The starting design was a 66-residue minibinder with three helices, modelled against the bacterial chemotaxis protein CheW. Its first and third helices did most of the touching, with help from the end of the second helix and the loop after it.

Target sequence: MEETQPFKSDRILEEIRKRKSQDQDTQQEEEQVKLVVFTLEDHYYALKGGDVKEILTVQKISRVPGTPEFMLGIINVRGDIQSVIDINLFMGLPSTQTSPDSRIVIAENNGVRSGILVDRVQDVLDMPGNAIQQPISTLKDSIRYFVAGEFAYRHHNVTLLDAGKLFEKMTENL

Starting binder: NEEKEEEKREFKRKFQQSILDAIEEEYGEIDLDDDVLEKIVEEIARTKLPIVYSFYLKKLKKIENQ

Structure prediction before any mutation:
């Protein structure tokens, strides 16, 4: 038997699907929430696993004219095209260069799908929903809009992001 | 005026080429009227790349409102 997955991100996505498909959704407020934890500039963030479709290594990103700086461009994934965005500026962080650890997290919410460039995917985990707390009031108002919660992960404070609000803001011209 | 219309045409052409390049087709080798090709590429962008398409529309409005 062989572990044939070439990328760490592929295994992470497979694990997300396994945990979501188990018949254990009769639980109440202590139901497990799947989370994909990643980093931007040494800060810890997460997306709900239900919003994550795929995690890719960085490939060539083709720039699209007339788009803002955070729109890195488009990629071709097995014949299907996807946009890729850099959300660092929305988090009050400087943009950074890609590295071998960089990943593109393909997220979808409310019919809008896009890749998000992240510095590293740290973990995929299940957590009780009641362990996710309301965000602290010291966040800037502009960042707070995109934050769905906070939680602790291995001595780090993790900011849970709302993919729907991110994409809604970016598609408001439609 | 005509300068704005030319600016919009040049922007649309560059946008179309970026989409076609991503799906590995040459813009100038397609035997379709420019209007038909524009509609096809805009439909692809609208359905597959809604964030990109949102800013495409914003840019066109900005050119028109100069």
């Amino acid at each position: 038997m062989e572990e044939t997955q070439p990328f760490k991100s592929d295994r992470i996505l497979e694990e997300i699907r396994k945990r979501k498909s188990q018949d254990q959704d009769t639980q109440q407020e202590e139901e497990q929430v799947k989370l994909v934890v990643f980093t931007l500039e040494d800060h810890y963030y997460a997306l709900k696993g239900g919003d994550v479709k795929e995690i890719l290594t960085v490939q060539k990103i083709s720039r699209v004219p007339g788009t803002p700086e955070f729109m890195l461009g488009i990629i071709n994934v097995r014949g299907d095209i996807q946009s890729v965005i850099d959300i660092n500026l929305f988090m009050g962080l400087p943009s950074t260069q890609t590295s071998p650890d960089s990943r593109i997290v393909i997220a979808e919410n409310n019919g809008v799908r896009s890749g998000i460039l992240v510095d590293r995917v740290q973990d995929v985990l299940d957590m009780p929903g009641n362990a996710i707390q309301q965000p602290i009031s010291t966040l800037k108002d502009s960042i707070r809009y995109f934050v769905a919660g906070e939680f602790a992960y291995r001595h780090h404070n993790v900011t849970l992001l709302d993919a729907g609000k991110l994409f809604e803001k970016m598609t408001e011209n439609l | 005026n005509e300068e704005k219309e030319e600016e919009k045409r040049e922007f649309k052409r560059k946008f179309q080429q970026s989409i076609l390049d991503a799906i590995e087709e040459e813009y100038g080798e397609i035997d379709l009227d420019d209007d038909v090709l524009e509609k096809i590429v805009e439909e692809i962008a609208r359905t597959k790349l809604p964030i990109v398409y949102s800013f495409y529309l914003k840019k066109l409005k900005k050119i028109e409102n100069q």

Helix 1 ran past CheW's Val64, Pro65 and Gly66 loop and on to the strand residues Ile74 and Ile81. The binder's Leu49 lay on those same strands, while helix 3 covered a largely nonpolar patch that included the target's Phe70, Met71, Val112 and Met170. All structures and binding changes here came from a computational model assessing predicted interfaces, and none was measured.

## p.Ser18Trp

The mutation p.Ser18Trp, in helix 1, was predicted to be very harmful. The small serine had only grazed the target around Val64 and Pro65. Tryptophan packed against both, but the binder's Phe11 and Phe15 lost their contacts, and Ala22 lost a backbone hydrogen bond to CheW's Asn76. The bulky ring probably disturbed how the rest of the helix sat.

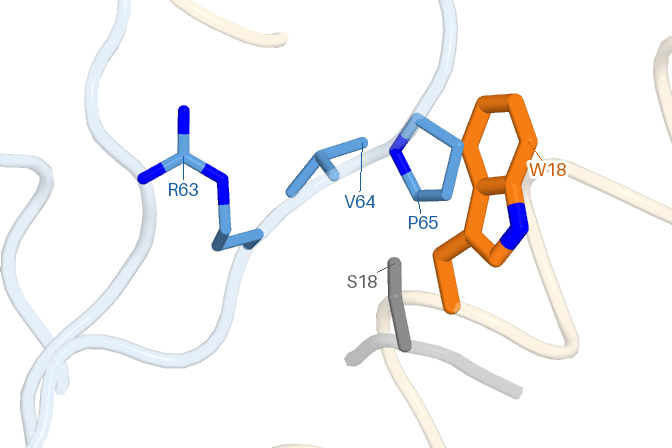
p.Ser18Trp beside CheW's Arg63, Val64 and Pro65, with the old side chain in gray, the new one in orange and target residues in blue. The close-ups each come from a single predicted structure, whose polar contacts are dashed; the text counts only contacts that most of the models share.

## p.Phe55Tyr

In helix 3, p.Phe55Tyr was predicted to be harmless, ranking about level with the starting design, which remained the incumbent. Tyrosine kept phenylalanine's contacts with the target's Pro68 and Phe70 and added Thr67. Nearby, the binder's Ser54 lost its hydrogen bonding to CheW's Asn173, so gains and losses may have cancelled.

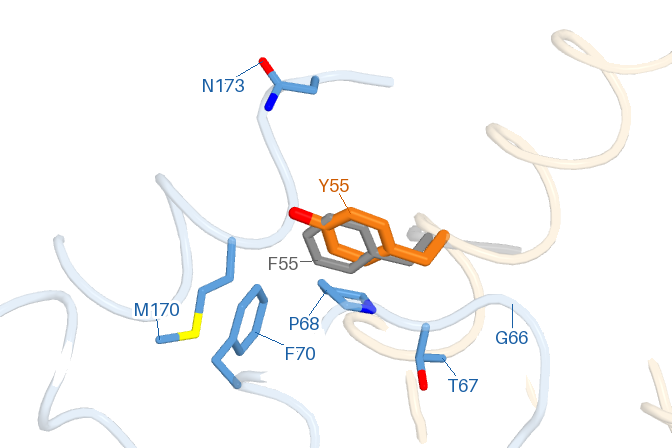
p.Phe55Tyr with target residues including Thr67, Pro68 and Phe70.

## p.Phe55Met

At the same position, p.Phe55Met ranked far lower than the incumbent. Methionine still met CheW's Pro68 and Phe70 and also reached Thr67, Met71 and Leu174, but the binder's Pro50, Ile51 and Tyr53 each gave up some packing. Together with the tyrosine result, this suggested that the site preferred a flat aromatic ring to a flexible chain.

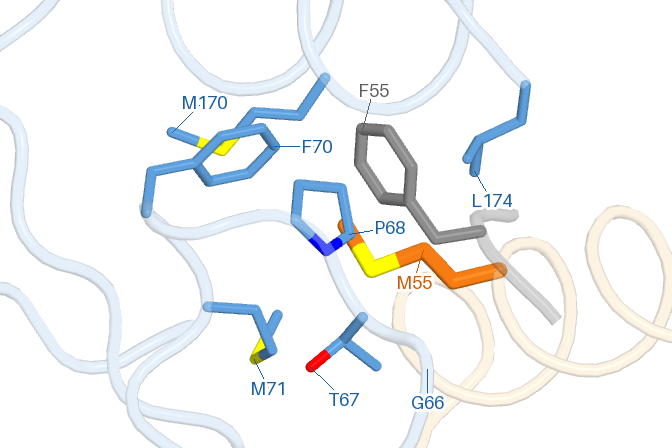
p.Phe55Met among target residues including Pro68, Phe70, Met71 and Leu174.

## p.Lys48Ala

The helix 2 mutant p.Lys48Ala was predicted to bind much more weakly. Lysine had formed a salt bridge with the target's Asp80, whereas alanine merely brushed the neighbouring Ile81. Losing the charge pair was the likeliest cause, although the binder's Ile23 also came away from CheW's Ile81.

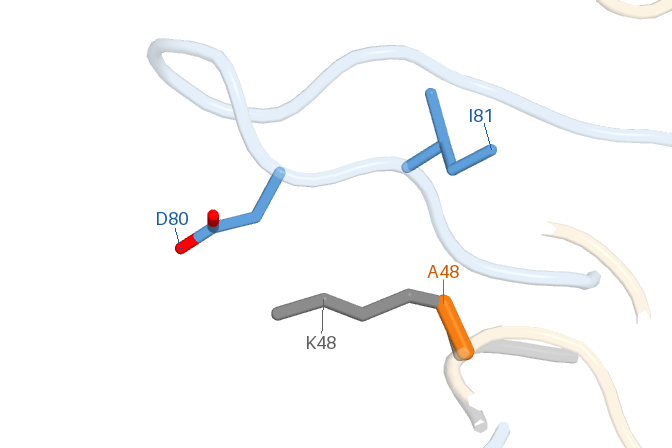
p.Lys48Ala next to the target's Asp80 and Ile81.

## p.Phe15Ile and p.Lys58Ser

Combining p.Phe15Ile in helix 1 with p.Lys58Ser in helix 3 gave a mutant that ranked worse. Phe15 had rested on CheW's Val64, which the shorter isoleucine hardly reached, while serine kept lysine's contact with the target's Asn173. Looser packing along helix 1 was a plausible explanation, but the two effects could not be separated.

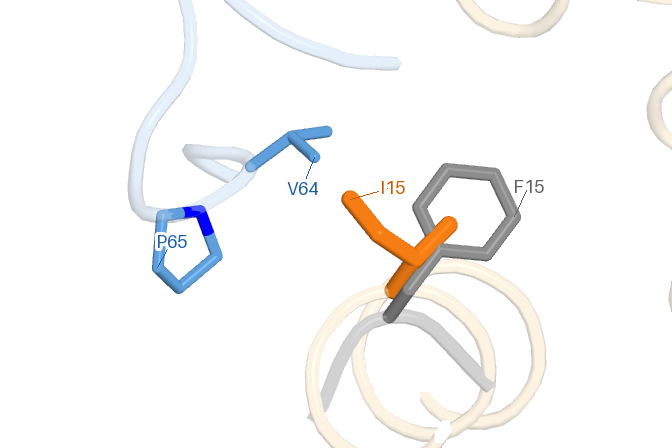
p.Phe15Ile facing CheW's Val64 and Pro65.

## p.Phe11Asn

Earlier in helix 1, p.Phe11Asn was predicted to be severely damaging. Phenylalanine had lain against the target's Gly66, where the lack of a side chain can let a ring approach the backbone. The mutant could not be placed reliably on CheW, so its contacts were unknown. A small polar amide may have been a poor substitute for that broad surface.

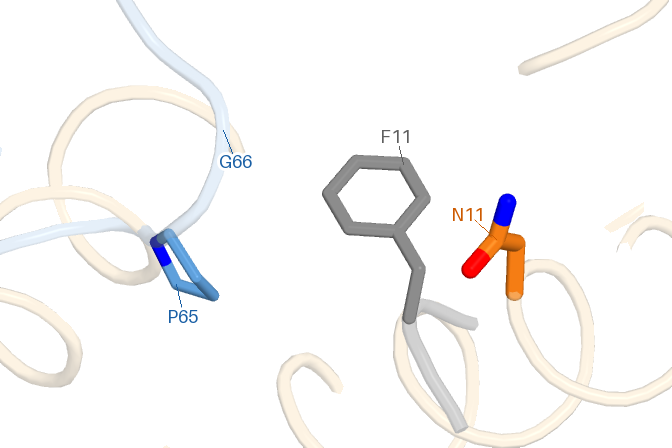
p.Phe11Asn laid onto the earlier design's pose, near the target's Pro65 and Gly66.

## p.Ile51Asn and p.Leu57Ala

The helix 3 pair p.Ile51Asn and p.Leu57Ala ranked lower than the incumbent. Ile51 had nestled among CheW's Met71, Val112, Phe167 and Met170, and asparagine retained only Met170. Leu57 had scarcely touched the target, and alanine made no lasting contact. Putting a polar group in a greasy pocket seemed the larger problem, though neither mutation was tried alone.

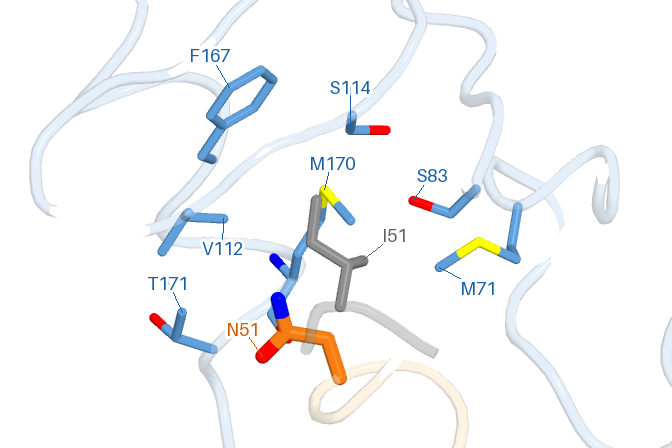
p.Ile51Asn with target residues including Met71, Val112, Phe167 and Met170.

## p.Glu26Tyr and p.Ser54Val

The mutant carrying p.Glu26Tyr in helix 1 and p.Ser54Val in helix 3 was predicted to bind more tightly. It became the incumbent, and both mutations were carried forward.

Glu26 had had no steady partner, but tyrosine lay across CheW's Asn76, Arg78 and Gly79, and the binder's adjacent Tyr27 also settled on that glycine. Valine gave up serine's hydrogen bonds to the target's Met170 and Asn173 while staying against Thr171. The added aromatic surface may have helped, as may a less polar residue at position 54, but the gain belonged to the pair.

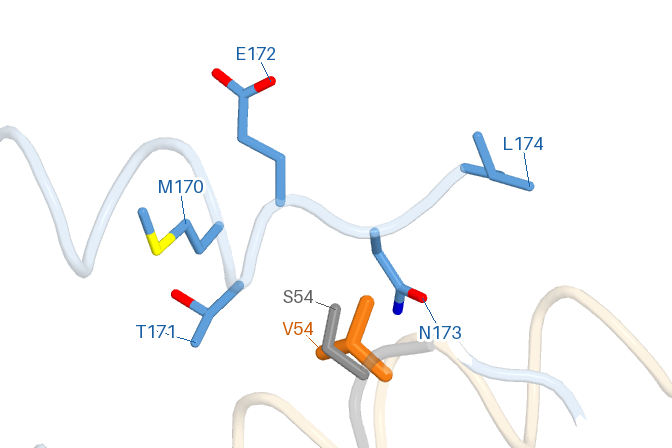
p.Ser54Val alongside the target's stretch from Met170 to Leu174.

## p.Lys58Gly

Made on the new incumbent, p.Lys58Gly ranked far worse. In that design Lys58 only skimmed CheW's Glu172, and glycine had no stable contact, so the direct loss explained little. Glycine tends to destabilize helices and may have loosened helix 3. Elsewhere, the binder's Phe55 and Phe11 lost the target's Thr67 and Gly66, respectively.

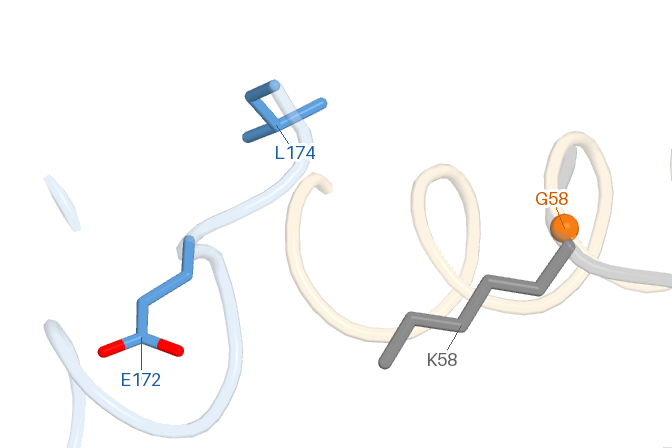
p.Lys58Gly near CheW's Glu172 and Leu174.

## p.Lys14Asn

In helix 1, p.Lys14Asn was predicted to be tolerated, with no real change in rank, and it was not kept. The incumbent's lysine and the new asparagine both made only glancing contact with the target's Pro65. This side chain apparently contributed little to the interface.

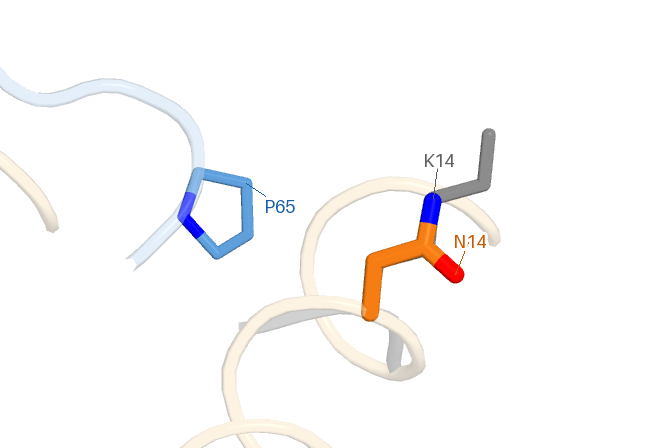
p.Lys14Asn beside the target's Pro65.

## p.Phe11Leu

The p.Phe11Leu mutant was predicted to bind far more weakly. In the incumbent, Phe11 covered CheW's Pro65 and Gly66, whereas leucine just grazed the proline. With asparagine also having fared badly here, the position seemed to need the reach and flat face of a ring, which leucine's nonpolar character could not replace.

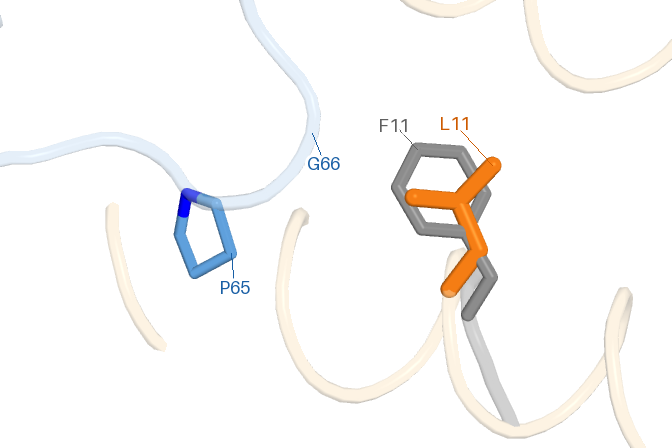
p.Phe11Leu at CheW's Pro65 and Gly66.

## p.Ile51Leu and p.Val52Thr

Together, the helix 3 mutations p.Ile51Leu and p.Val52Thr were predicted to be highly damaging. Leucine held on to the target's Met71 and Val112 but lost Phe167, Met170 and Thr171. Threonine exchanged valine's contact with CheW's Met71 for packing on Val64 and a hydrogen bond to Ser83. The pocket may have favored isoleucine's shape, or threonine's hydroxyl may have been costly to bury.

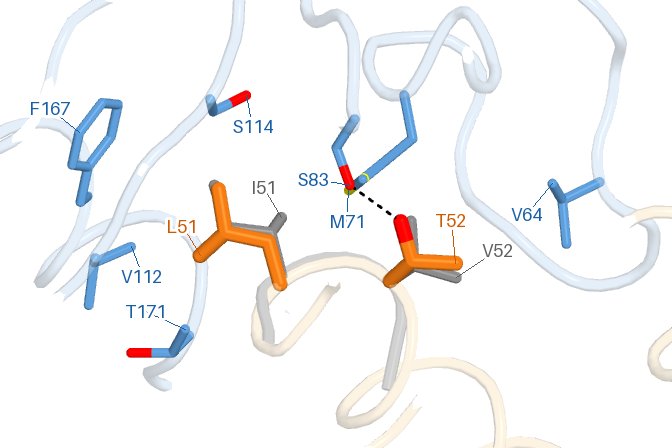
p.Ile51Leu and p.Val52Thr with target residues including Val64, Met71, Ser83 and Val112.

## p.Phe11Asp and p.Leu49Ala

Pairing p.Phe11Asp with the loop mutation p.Leu49Ala produced a mutant that ranked far lower. Phe11 had covered CheW's Pro65 and Gly66, and Leu49 had spanned its Ile74, Ile81, Gln82 and Ser83. No trustworthy pose emerged for the mutant. Both changes removed nonpolar surface, but since other Phe11 replacements were already very harmful in the model, Leu49's share remained unknown.

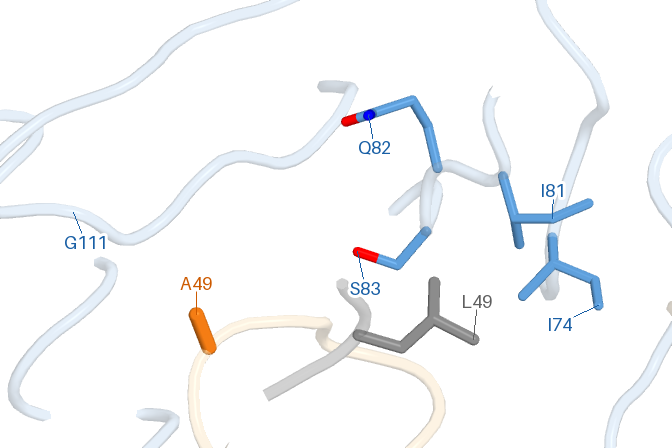
p.Leu49Ala laid onto the earlier design's pose, with target residues including Ile74, Ile81, Gln82 and Ser83.

## p.Tyr26Leu

The helix 1 mutation p.Tyr26Leu was predicted to be harmful. Leucine still met the target's Asn76 but no longer reached Arg78 or Gly79. This single change supported a role for tyrosine itself in the incumbent, probably because its longer, flatter side chain extended onto that CheW loop.

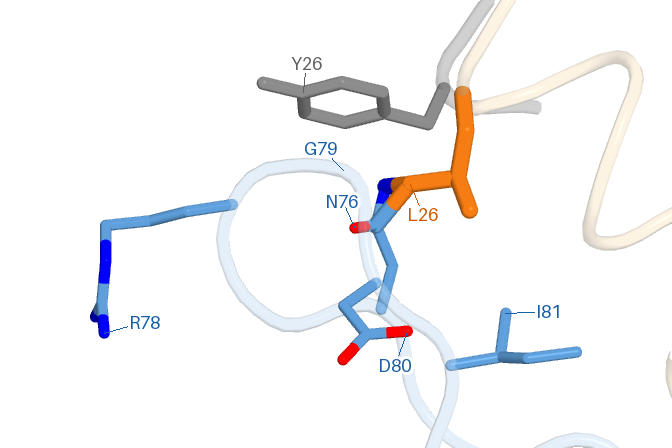
p.Tyr26Leu with target residues including Asn76, Arg78 and Gly79.

## p.Ile23Ser and p.Tyr26Ser

With p.Ile23Ser and p.Tyr26Ser in helix 1, the design ranked much worse. Ser23 made a backbone hydrogen bond to CheW's Asn76 in place of isoleucine's packing on Ile81, and Ser26 kept none of tyrosine's contacts. The binder shifted, and its Tyr27 left the target's Gly79. Two small polar residues presumably could not hold this end of the helix in place.

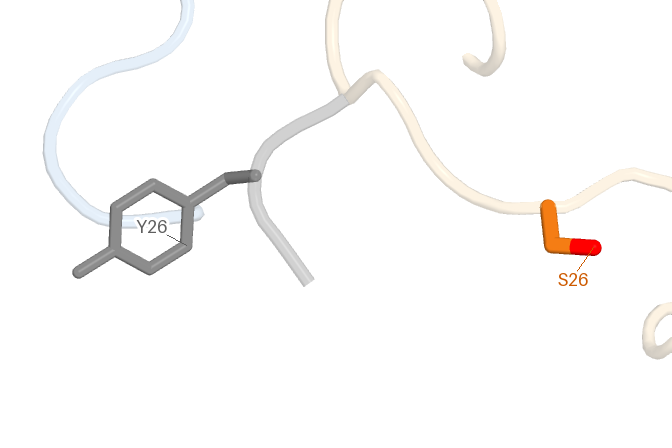
p.Tyr26Ser, with the old binder laid onto the new pose and no target residue near enough to draw.

## p.Ala22Leu

The helix 1 mutation p.Ala22Leu was predicted to be advantageous, and this mutant became the incumbent. Alanine had packed only against CheW's Ile74, while leucine also reached Ile75, Asn76 and Ile81. The larger nonpolar side chain appeared to fill spare room over the target's strands without displacing other contacts.

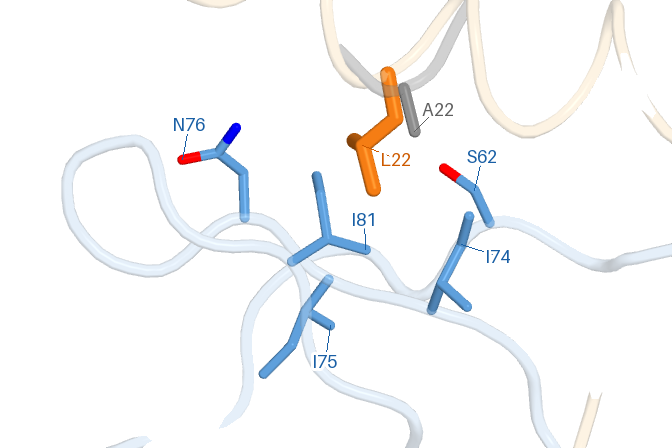
p.Ala22Leu with CheW's Ser62, Ile74, Ile75, Asn76 and Ile81.

## The overall best design

The best design carried p.Ala22Leu, p.Glu26Tyr and p.Ser54Val. It ranked far higher than the start, and its interface was predicted with confidence.

Final binder: NEEKEEEKREFKRKFQQSILDLIEEYYGEIDLDDDVLEKIVEEIARTKLPIVYVFYLKKLKKIENQ

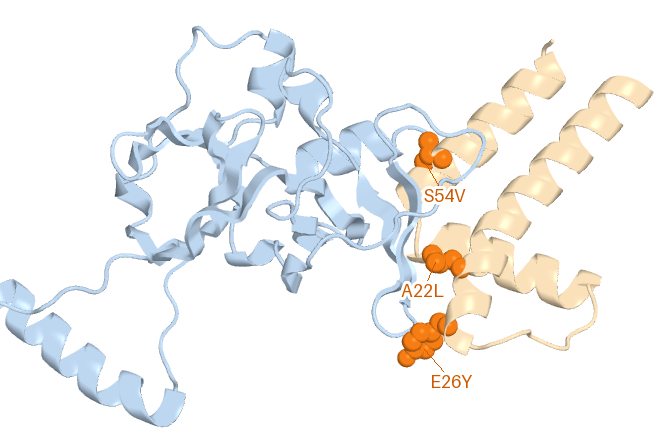
The whole final complex, with CheW in pale blue, the binder in pale orange and side chains that differ from the start as orange spheres.

## What CheW wanted from a binder

Along helix 1, the predictions favored phenylalanine at position 11 against CheW's Pro65 and Gly66, leucine at 22 over its strands, and tyrosine at 26 reaching its Arg78 and Gly79. Further on, they favored lysine at 48 opposite the target's Asp80, and an aromatic ring at 55 against its Pro68 and Phe70. The binder's nonpolar Phe15, Ile23, Leu49, Ile51, Val52 and Val54 filled out the interface, although the evidence for each came only from paired mutations.

The predictions argued against tryptophan at binder position 18, glycine at 58, removing the salt bridge, and replacing the rings at 11, 26 or 55 with nonaromatic side chains. Mutants that put polar residues into the nonpolar contact surface also ranked lower. Extra contacts alone were a poor guide: the model favored added bulk where the surrounding interface stayed largely intact.